Biochemist: The target is a phage tail collar domain-containing protein: MEDYIGVIEQWAGHRCPEYFMFCEGQTLSIKNHEALFSIIGTLYGGDGRENFKLPDLRPSNHDWGNGPRYMICINGLYPDFF

The starting nanobody, numbered sequentially, is: QVQLQESGGGLVQAGGSLRLSCAASGSISNILIMGWYRQAPGKQRELVAAILTFGLTKYANSVKGRFTISRDNAANTVYLQMNSLKPEDTAVYYCNVRAQLGGEPPEYYWGQGTQVTVSS

Co-folded model of the target and the binder:
């Protein structure tokens, strides 16, 4: 089963699945993530020239440290919004 | 505001070539996608080709191997080299960009279109 690039899902495991990253505000290179950048741009930060940021969807309280985490698809089906 | 200026259309014999250009100007923070659509009379507008910031491309199956999209980021300009043109390529060709203005969410902007006519 393939997911669309940019989809956000919850994941119960500690290790992030292949082709996903946890949504923790990471800075990504545009050159290595062109498809994702074309979808979200700099909505969550970054300079828009060399880098951009993922959403940061970590819970604000400490009690969520062992709960499921949000992850974003970084490689998969490209949504055809043309 | 974003302005798209298309050029390069015209009348050409089958088997010939044309090169379309589209320059984007205005208060643009980022241009995420640049591309070309076309619309023939009585048909829906369809994607021809698109190109991302560092050169990742997508082509319609009907133009693969004949058309080449390229992009000059310093000039905010996209090009479509159209070779081996066929009468079926006759259409109005529209420039399309997905761009961010300041901190705004990305939006799509369209050119006015340029006519390409391929005669037998």
């Amino acid at each position: 089963m393939e997911d669309y690039i940019g989809v956000i899902e919850q994941w119960a495991g500690h290790r992030c699945p292949e082709y996903f990253m946890f949504c923790e505000g990471q800075t990504l290179s545009i050159k290595n993530h062109e498809a994702l950048f074309s979808i979200i741009g700099t909505l969550y930060g970054g300079d828009g020239r060399e880098n951009f940021k993922l959403p940061d969807l970590r819970p604000s309280n400490h009690d969520w440290g062992n709960g499921p985490r949000y992850m974003i698809c970084i490689n998969g089906l490209y949504p055809d919004f043309f | 505001q974003v302005q798209l200026q298309e050029s390069g259309g015209g009348l050409v014999q089958a088997g010939g070539s044309l090169r379309l250009s589209c320059a984007a100007s205005g208060s643009i923070s980022n241009i995420l996608i640049m591309g070309w659509y076309r619309q023939a009379p009585g048909k829906q507008r369809e994607l021809v080709a698109a190109i991302l910031t560092f050169g990742l491309t997508k082509y319609a199956n009907s133009v693969k191997g004949r058309f080449t999209i390229s992009r000059d980021n310093a000039a905010n300009t996209v090009y479509l080299q159209m070779n081996s043109l066929k009468p079926e390529d006759t259409a109005v060709y529209y420039c399309n960009v997905r761009a961010q203005l300041g901190g705004e969410p990305p939006e799509y902007y369209w050119g006015q279109g340029t006519q390409v006519t391929v005669s037998s």

Structural biologist: Every structure and binding outcome here is a computer prediction rather than a measurement.

Biochemist: The first variant combines L52->D, T53->V and F54->Q in CDR2 with P105->L in CDR3. What do the original residues touch?

Structural biologist: L52 lies against target E34 and S38, T53 grazes E34 and F37, F54 contacts I30, K31 and E34, and P105 meets L43. Predicted affinity decreases sharply, and no reliable pose emerges. Losing two hydrophobic side chains while putting an acid near E34 may be responsible.

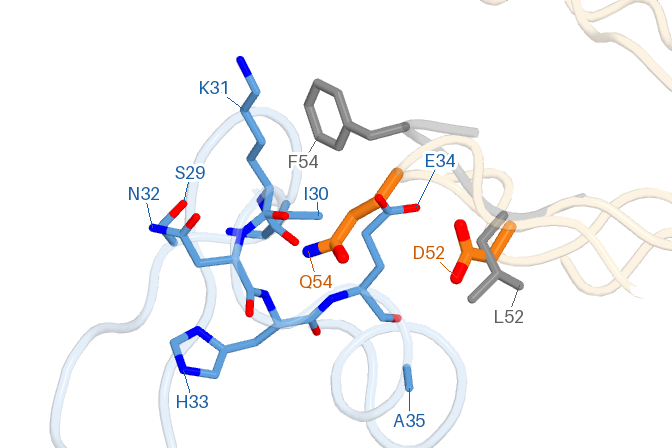
F54->Q and L52->D, overlaid on the earlier pose near target I30, K31 and E34, with old side chains gray, new ones orange and the target blue. Here and below, any dashes link polar atoms that lie close in one sampled model; the text goes by what most predictions agree on, which may be fewer bonds.

Biochemist: What about L52->D with N30->G and L56->I?

Structural biologist: N30, in CDR1, touches target G48, and L56 makes a backbone hydrogen bond to E34. This is expected to be a much weaker binder, with no dependable placement. The shared aspartate is a suspect, though never tested alone.

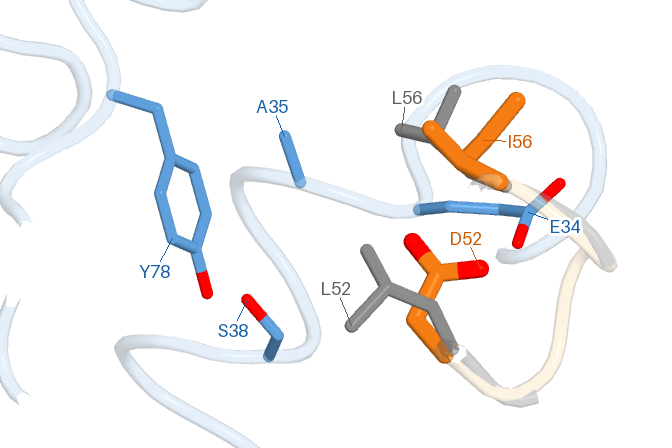
L52->D and L56->I, overlaid on the earlier pose near target E34 and S38.

Biochemist: And R98->K, in CDR3?

Structural biologist: R98 hydrogen-bonds to the target backbone at S38 and I39. The swap is predicted to be beneficial, making this variant the reference. Lysine keeps the S38 bond and forms a salt bridge with target D80, while binder L47, A50 and K58 gain contact with F81. The slimmer side chain may allow a better fit.

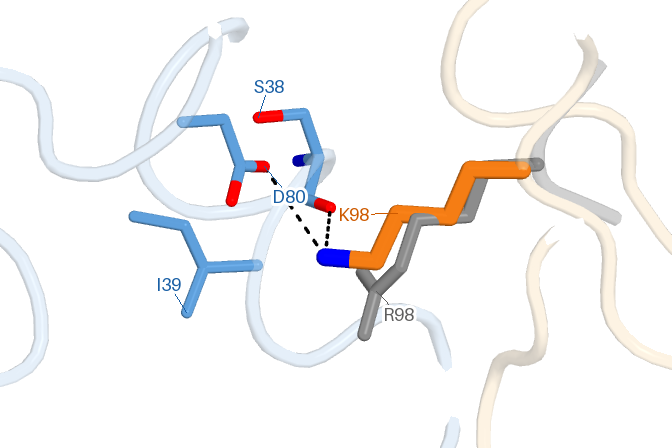
R98->K with target S38, I39 and D80.

Biochemist: On that background, what do L52->F, G55->V and Y108->H do?

Structural biologist: L52 rests on target E34 and S38, G55 bonds to E34 through the backbone, and Y108, in CDR3, hydrogen-bonds to D80. Predicted affinity increases, and all three carry forward. F52 additionally reaches target A35, Y78 and F81, V55 keeps the backbone bond, and H108 has no persistent partner. The ring bridging helix and aromatic residues plausibly helps, but its share cannot be separated.

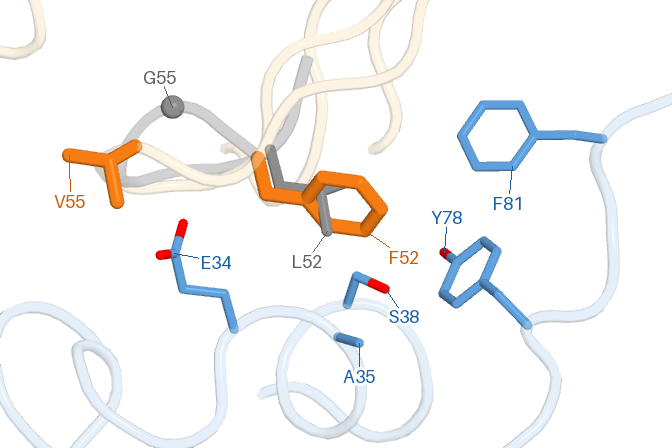
L52->F and G55->V with target E34, A35, S38, Y78 and F81.

Biochemist: Next come N30->A, I33->L, L56->R and P106->S.

Structural biologist: In the reference, N30 touches target F37 and G48 and hydrogen-bonds to T42. I33 meets S38, L56 contacts E34 and A35, and P106 rests on L43. The calculation favors this variant, which becomes the reference. L33 now meets F81, and R56 lies against E34, keeping the backbone bond, while A30 and S106 contact little or nothing. Better hydrophobic packing or a positive charge near E34 could explain the gain.

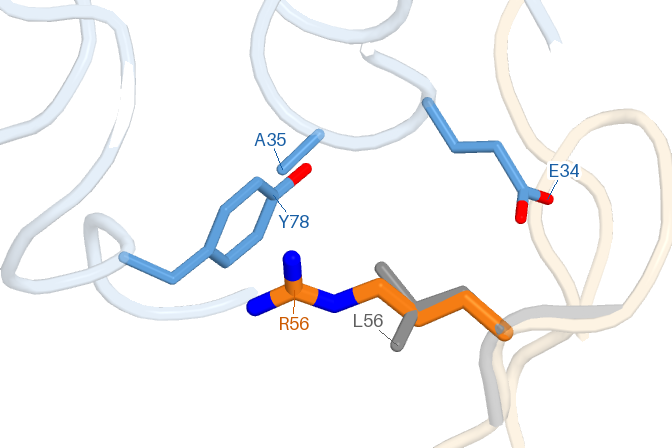
L56->R with target E34, A35 and Y78.

Biochemist: Suppose we make V55->Y, R56->H, P105->I and H108->S.

Structural biologist: V55 and R56 both bond to target E34 through the backbone, P105 brushes L43, and H108 now rests on F82. The set is predicted to diminish binding greatly. Without a trustworthy pose, the cause is unclear.

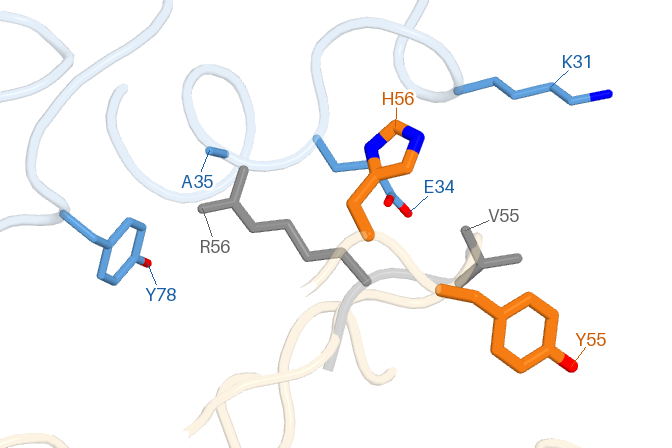
R56->H and V55->Y near target K31, E34 and Y78.

Biochemist: What does F54->K do alone?

Structural biologist: The F54 ring lies against target I30 and K31, with a backbone bond to E34. Lysine is strongly disfavored by the calculation, and no convincing pose remains. It probably sacrifices the ring's packing while bringing a like charge toward K31.

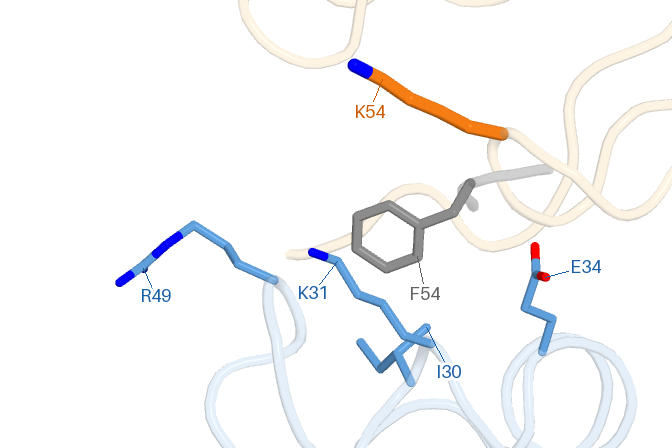
F54->K, overlaid on the earlier pose near target I30, K31, E34 and R49.

Biochemist: And F54->H, alongside L32->V and L33->N in CDR1?

Structural biologist: L32 covers target F37, S38 and G41, L33 touches F81, and F54 sits on I30 and K31. Predicted affinity falls steeply, leaving the placement uncertain. Each replacement is smaller or more polar, so lost hydrophobic packing is a reasonable guess.

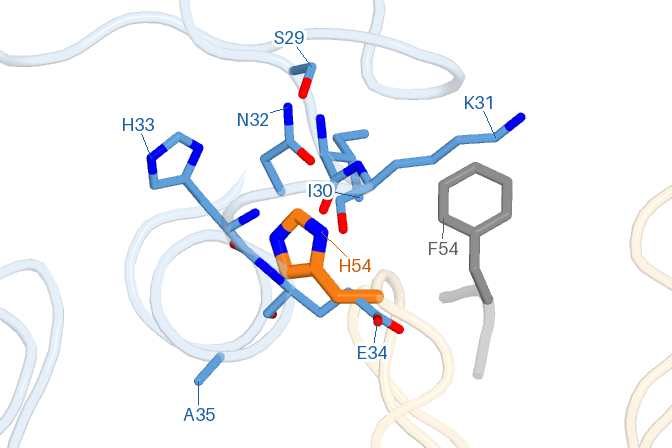
F54->H, overlaid on the earlier pose near target I30, K31 and E34.

Biochemist: How does Q100->F in CDR3 fare?

Structural biologist: Q100 hydrogen-bonds to both the side chain and backbone of target T42. The swap is predicted to be highly deleterious. Phenylalanine still touches T42 but makes neither bond, suggesting that this spot needs a polar partner.

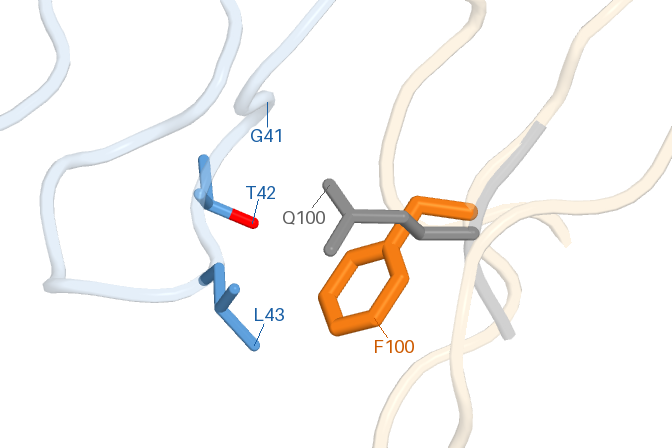
Q100->F with target G41, T42 and L43.

Biochemist: What about L33->F?

Structural biologist: L33 contacts target F81. With phenylalanine, the nanobody is expected to be a far weaker binder. F33 meets F82 instead, and binder L47, A50 and K58 also switch from F81 to F82. The larger ring may crowd the space that accommodates the target's tail.

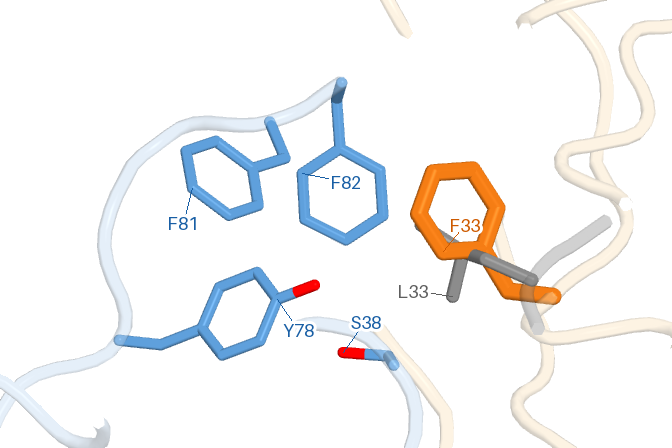
L33->F with target Y78, F81 and F82.

Biochemist: And H108->D?

Structural biologist: H108 leans on target F82. The swap is predicted to be neutral, so the reference stands. Aspartate finds no lasting partner, suggesting that the histidine contact is dispensable. Binder L33, L47 and A50 shift from F81 to F82 here too, so that shift alone is unlikely to explain the L33->F result.

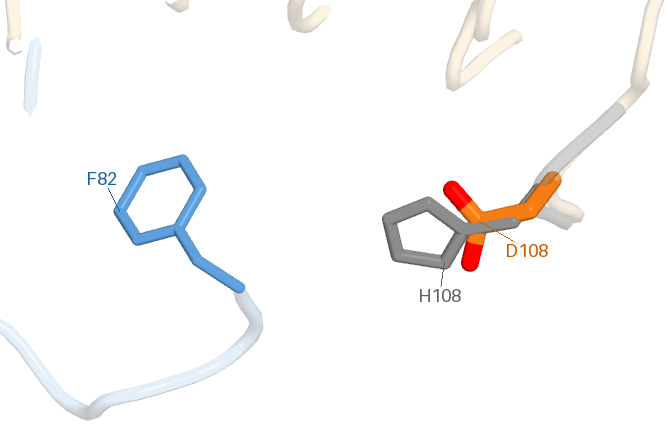
H108->D with target F82.

Biochemist: Consider V55->Y, R56->K, K58->L and H108->M together.

Structural biologist: V55 and R56 hold target E34, K58 touches F81, and H108 touches F82. Predicted affinity decreases substantially. Both backbone bonds to E34 survive, L58 moves to Y78 and M108 to F81, but K56 no longer packs against E34, and binder L33 and L47 lose F81. Both variants containing Y55 fare poorly, though neither isolates it.

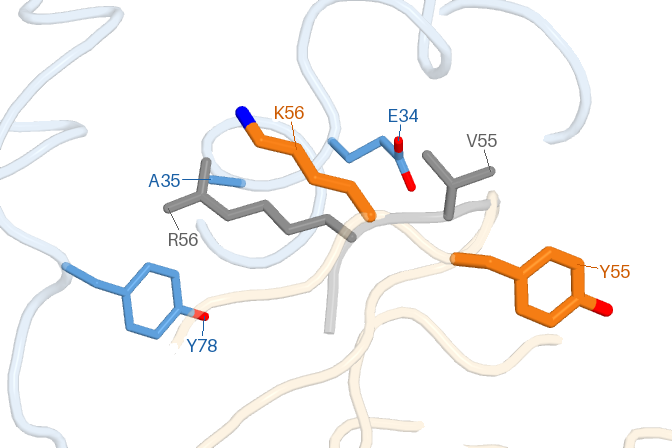
R56->K and V55->Y with target E34, A35 and Y78.

Biochemist: What happens with P105->E?

Structural biologist: P105 only skims target L43. Predicted affinity is essentially unchanged, and the swap is not kept. Glutamate makes equally marginal contact, so this position probably lies outside the important surface.

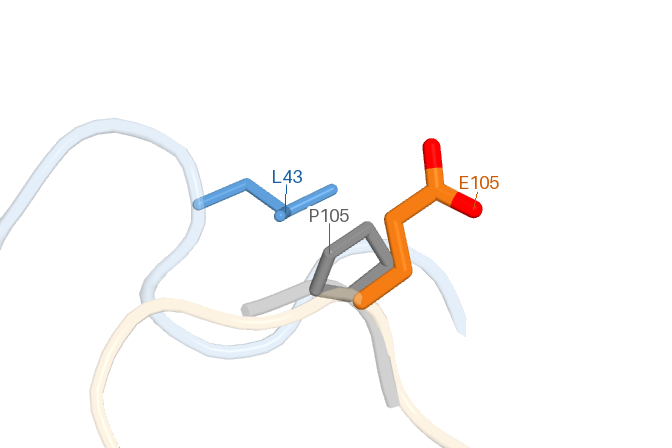
P105->E with target L43.

Biochemist: How about F54->I?

Structural biologist: F54 spans target I30 and K31. Isoleucine is predicted to diminish binding severely. It touches I30 and E34 and keeps the backbone bond, but loses K31. Hydrophobicity alone seems insufficient, perhaps because a flat ring is needed to cover the aliphatic part of that lysine.

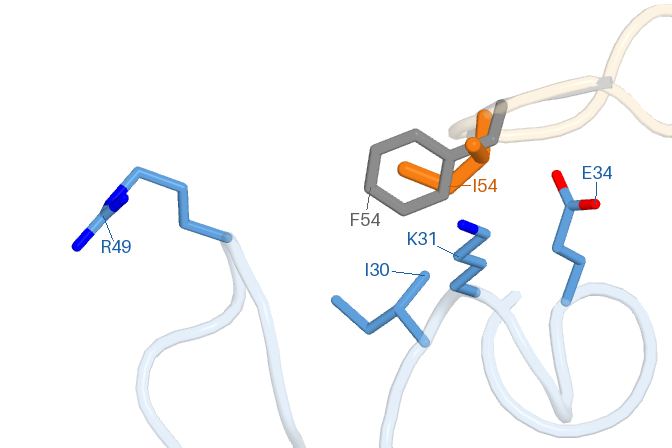
F54->I with target I30, K31 and E34.

Biochemist: And L32->S?

Structural biologist: L32 sits over target F37, S38 and G41. This variant is expected to be a weaker binder. Serine retains F37 and S38 but misses G41, and probably buries less nonpolar surface.

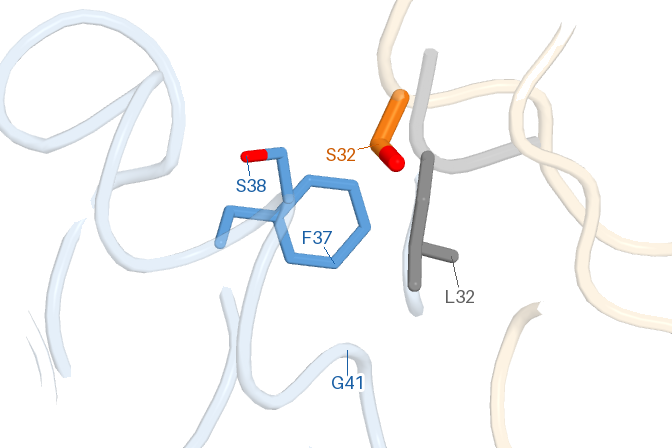
L32->S with target F37, S38 and G41.

Biochemist: What of T53->F, F54->Y and V55->E?

Structural biologist: T53 touches target I30, F54 touches I30 and K31, and V55 bonds to E34 through the backbone. The calculation disfavors the combination. F53 extends to target F37 and R49, but Y54 loses I30, and E55 puts a negative charge beside E34. Repulsion or the altered ring packing may outweigh the added contacts.

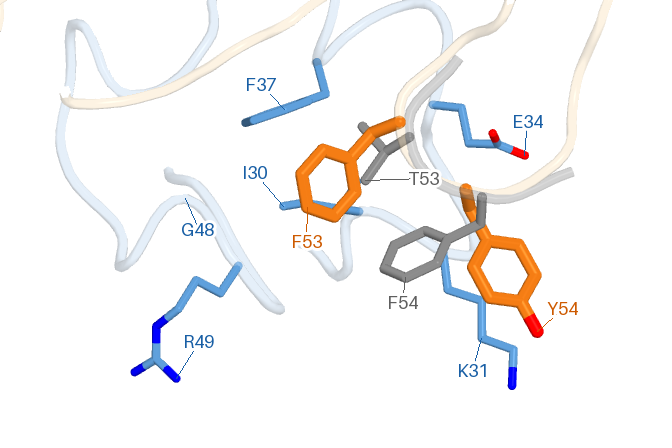
F54->Y and T53->F with target I30, K31, E34, F37 and R49.

Biochemist: And H108->L?

Structural biologist: H108 rests against target F82. The calculation is indifferent, so the reference stays. Leucine keeps that contact, and together with the aspartate result this suggests a tolerant position.

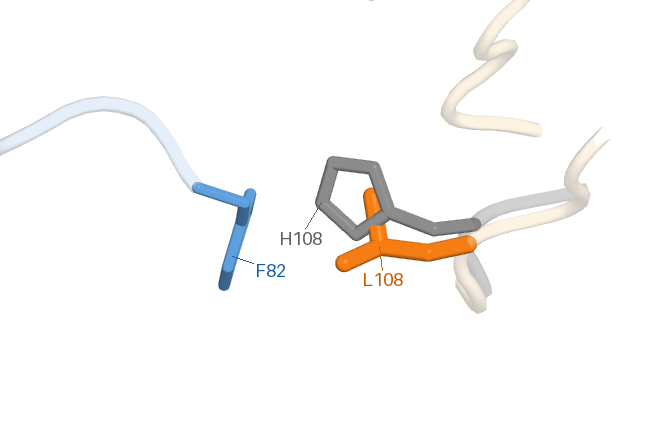
H108->L with target F82.

Biochemist: Which design comes out best overall?

Structural biologist: The one carrying N30->A, I33->L, L52->F, G55->V, L56->R, R98->K, P106->S and Y108->H. It is expected to be a much stronger binder than the start, with a confidently modelled interface. Its sequence is: QVQLQESGGGLVQAGGSLRLSCAASGSISAILLMGWYRQAPGKQRELVAAIFTFVRTKYANSVKGRFTISRDNAANTVYLQMNSLKPEDTAVYYCNVKAQLGGEPSEHYWGQGTQVTVSS

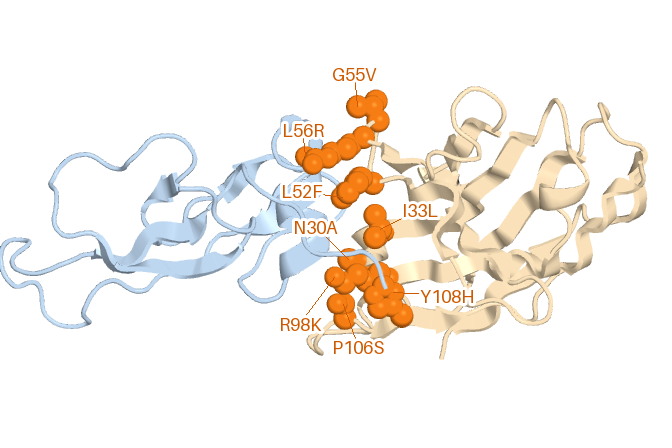
The final complex, with the target pale blue, the binder pale orange and the changed side chains as orange spheres.

Biochemist: So what does this target want from a binder?

Structural biologist: The predictions favor hydrophobic cover along the target surface from I30 to G41. That means phenylalanine at binder position 54 against I30 and K31, and leucine at 32 over F37, S38 and G41. Phenylalanine at 52, reaching from the helix to Y78 and F81, also fits, although it arrives with other swaps.

At the target's tail, F81 is cradled by binder L33, L47, A50 and K58, and F82 by the framework residues Y37, R45 and W110 together with H108. Position 33 favors leucine over the bulkier phenylalanine.

The favored polar anchors are backbone bonds from binder 54, 55 and 56 to target E34, lysine at 98 bonding to the S38 backbone, and glutamine at 100 pairing with T42. Binder positions 105 and 108 tolerate the single swaps tried.

The calculations argue against lysine or isoleucine at 54, serine at 32, and phenylalanine at 33 or 100. More tentatively, since these appear only in combinations, they discourage tyrosine at 55 and acids at 52 or 55, close to target E34.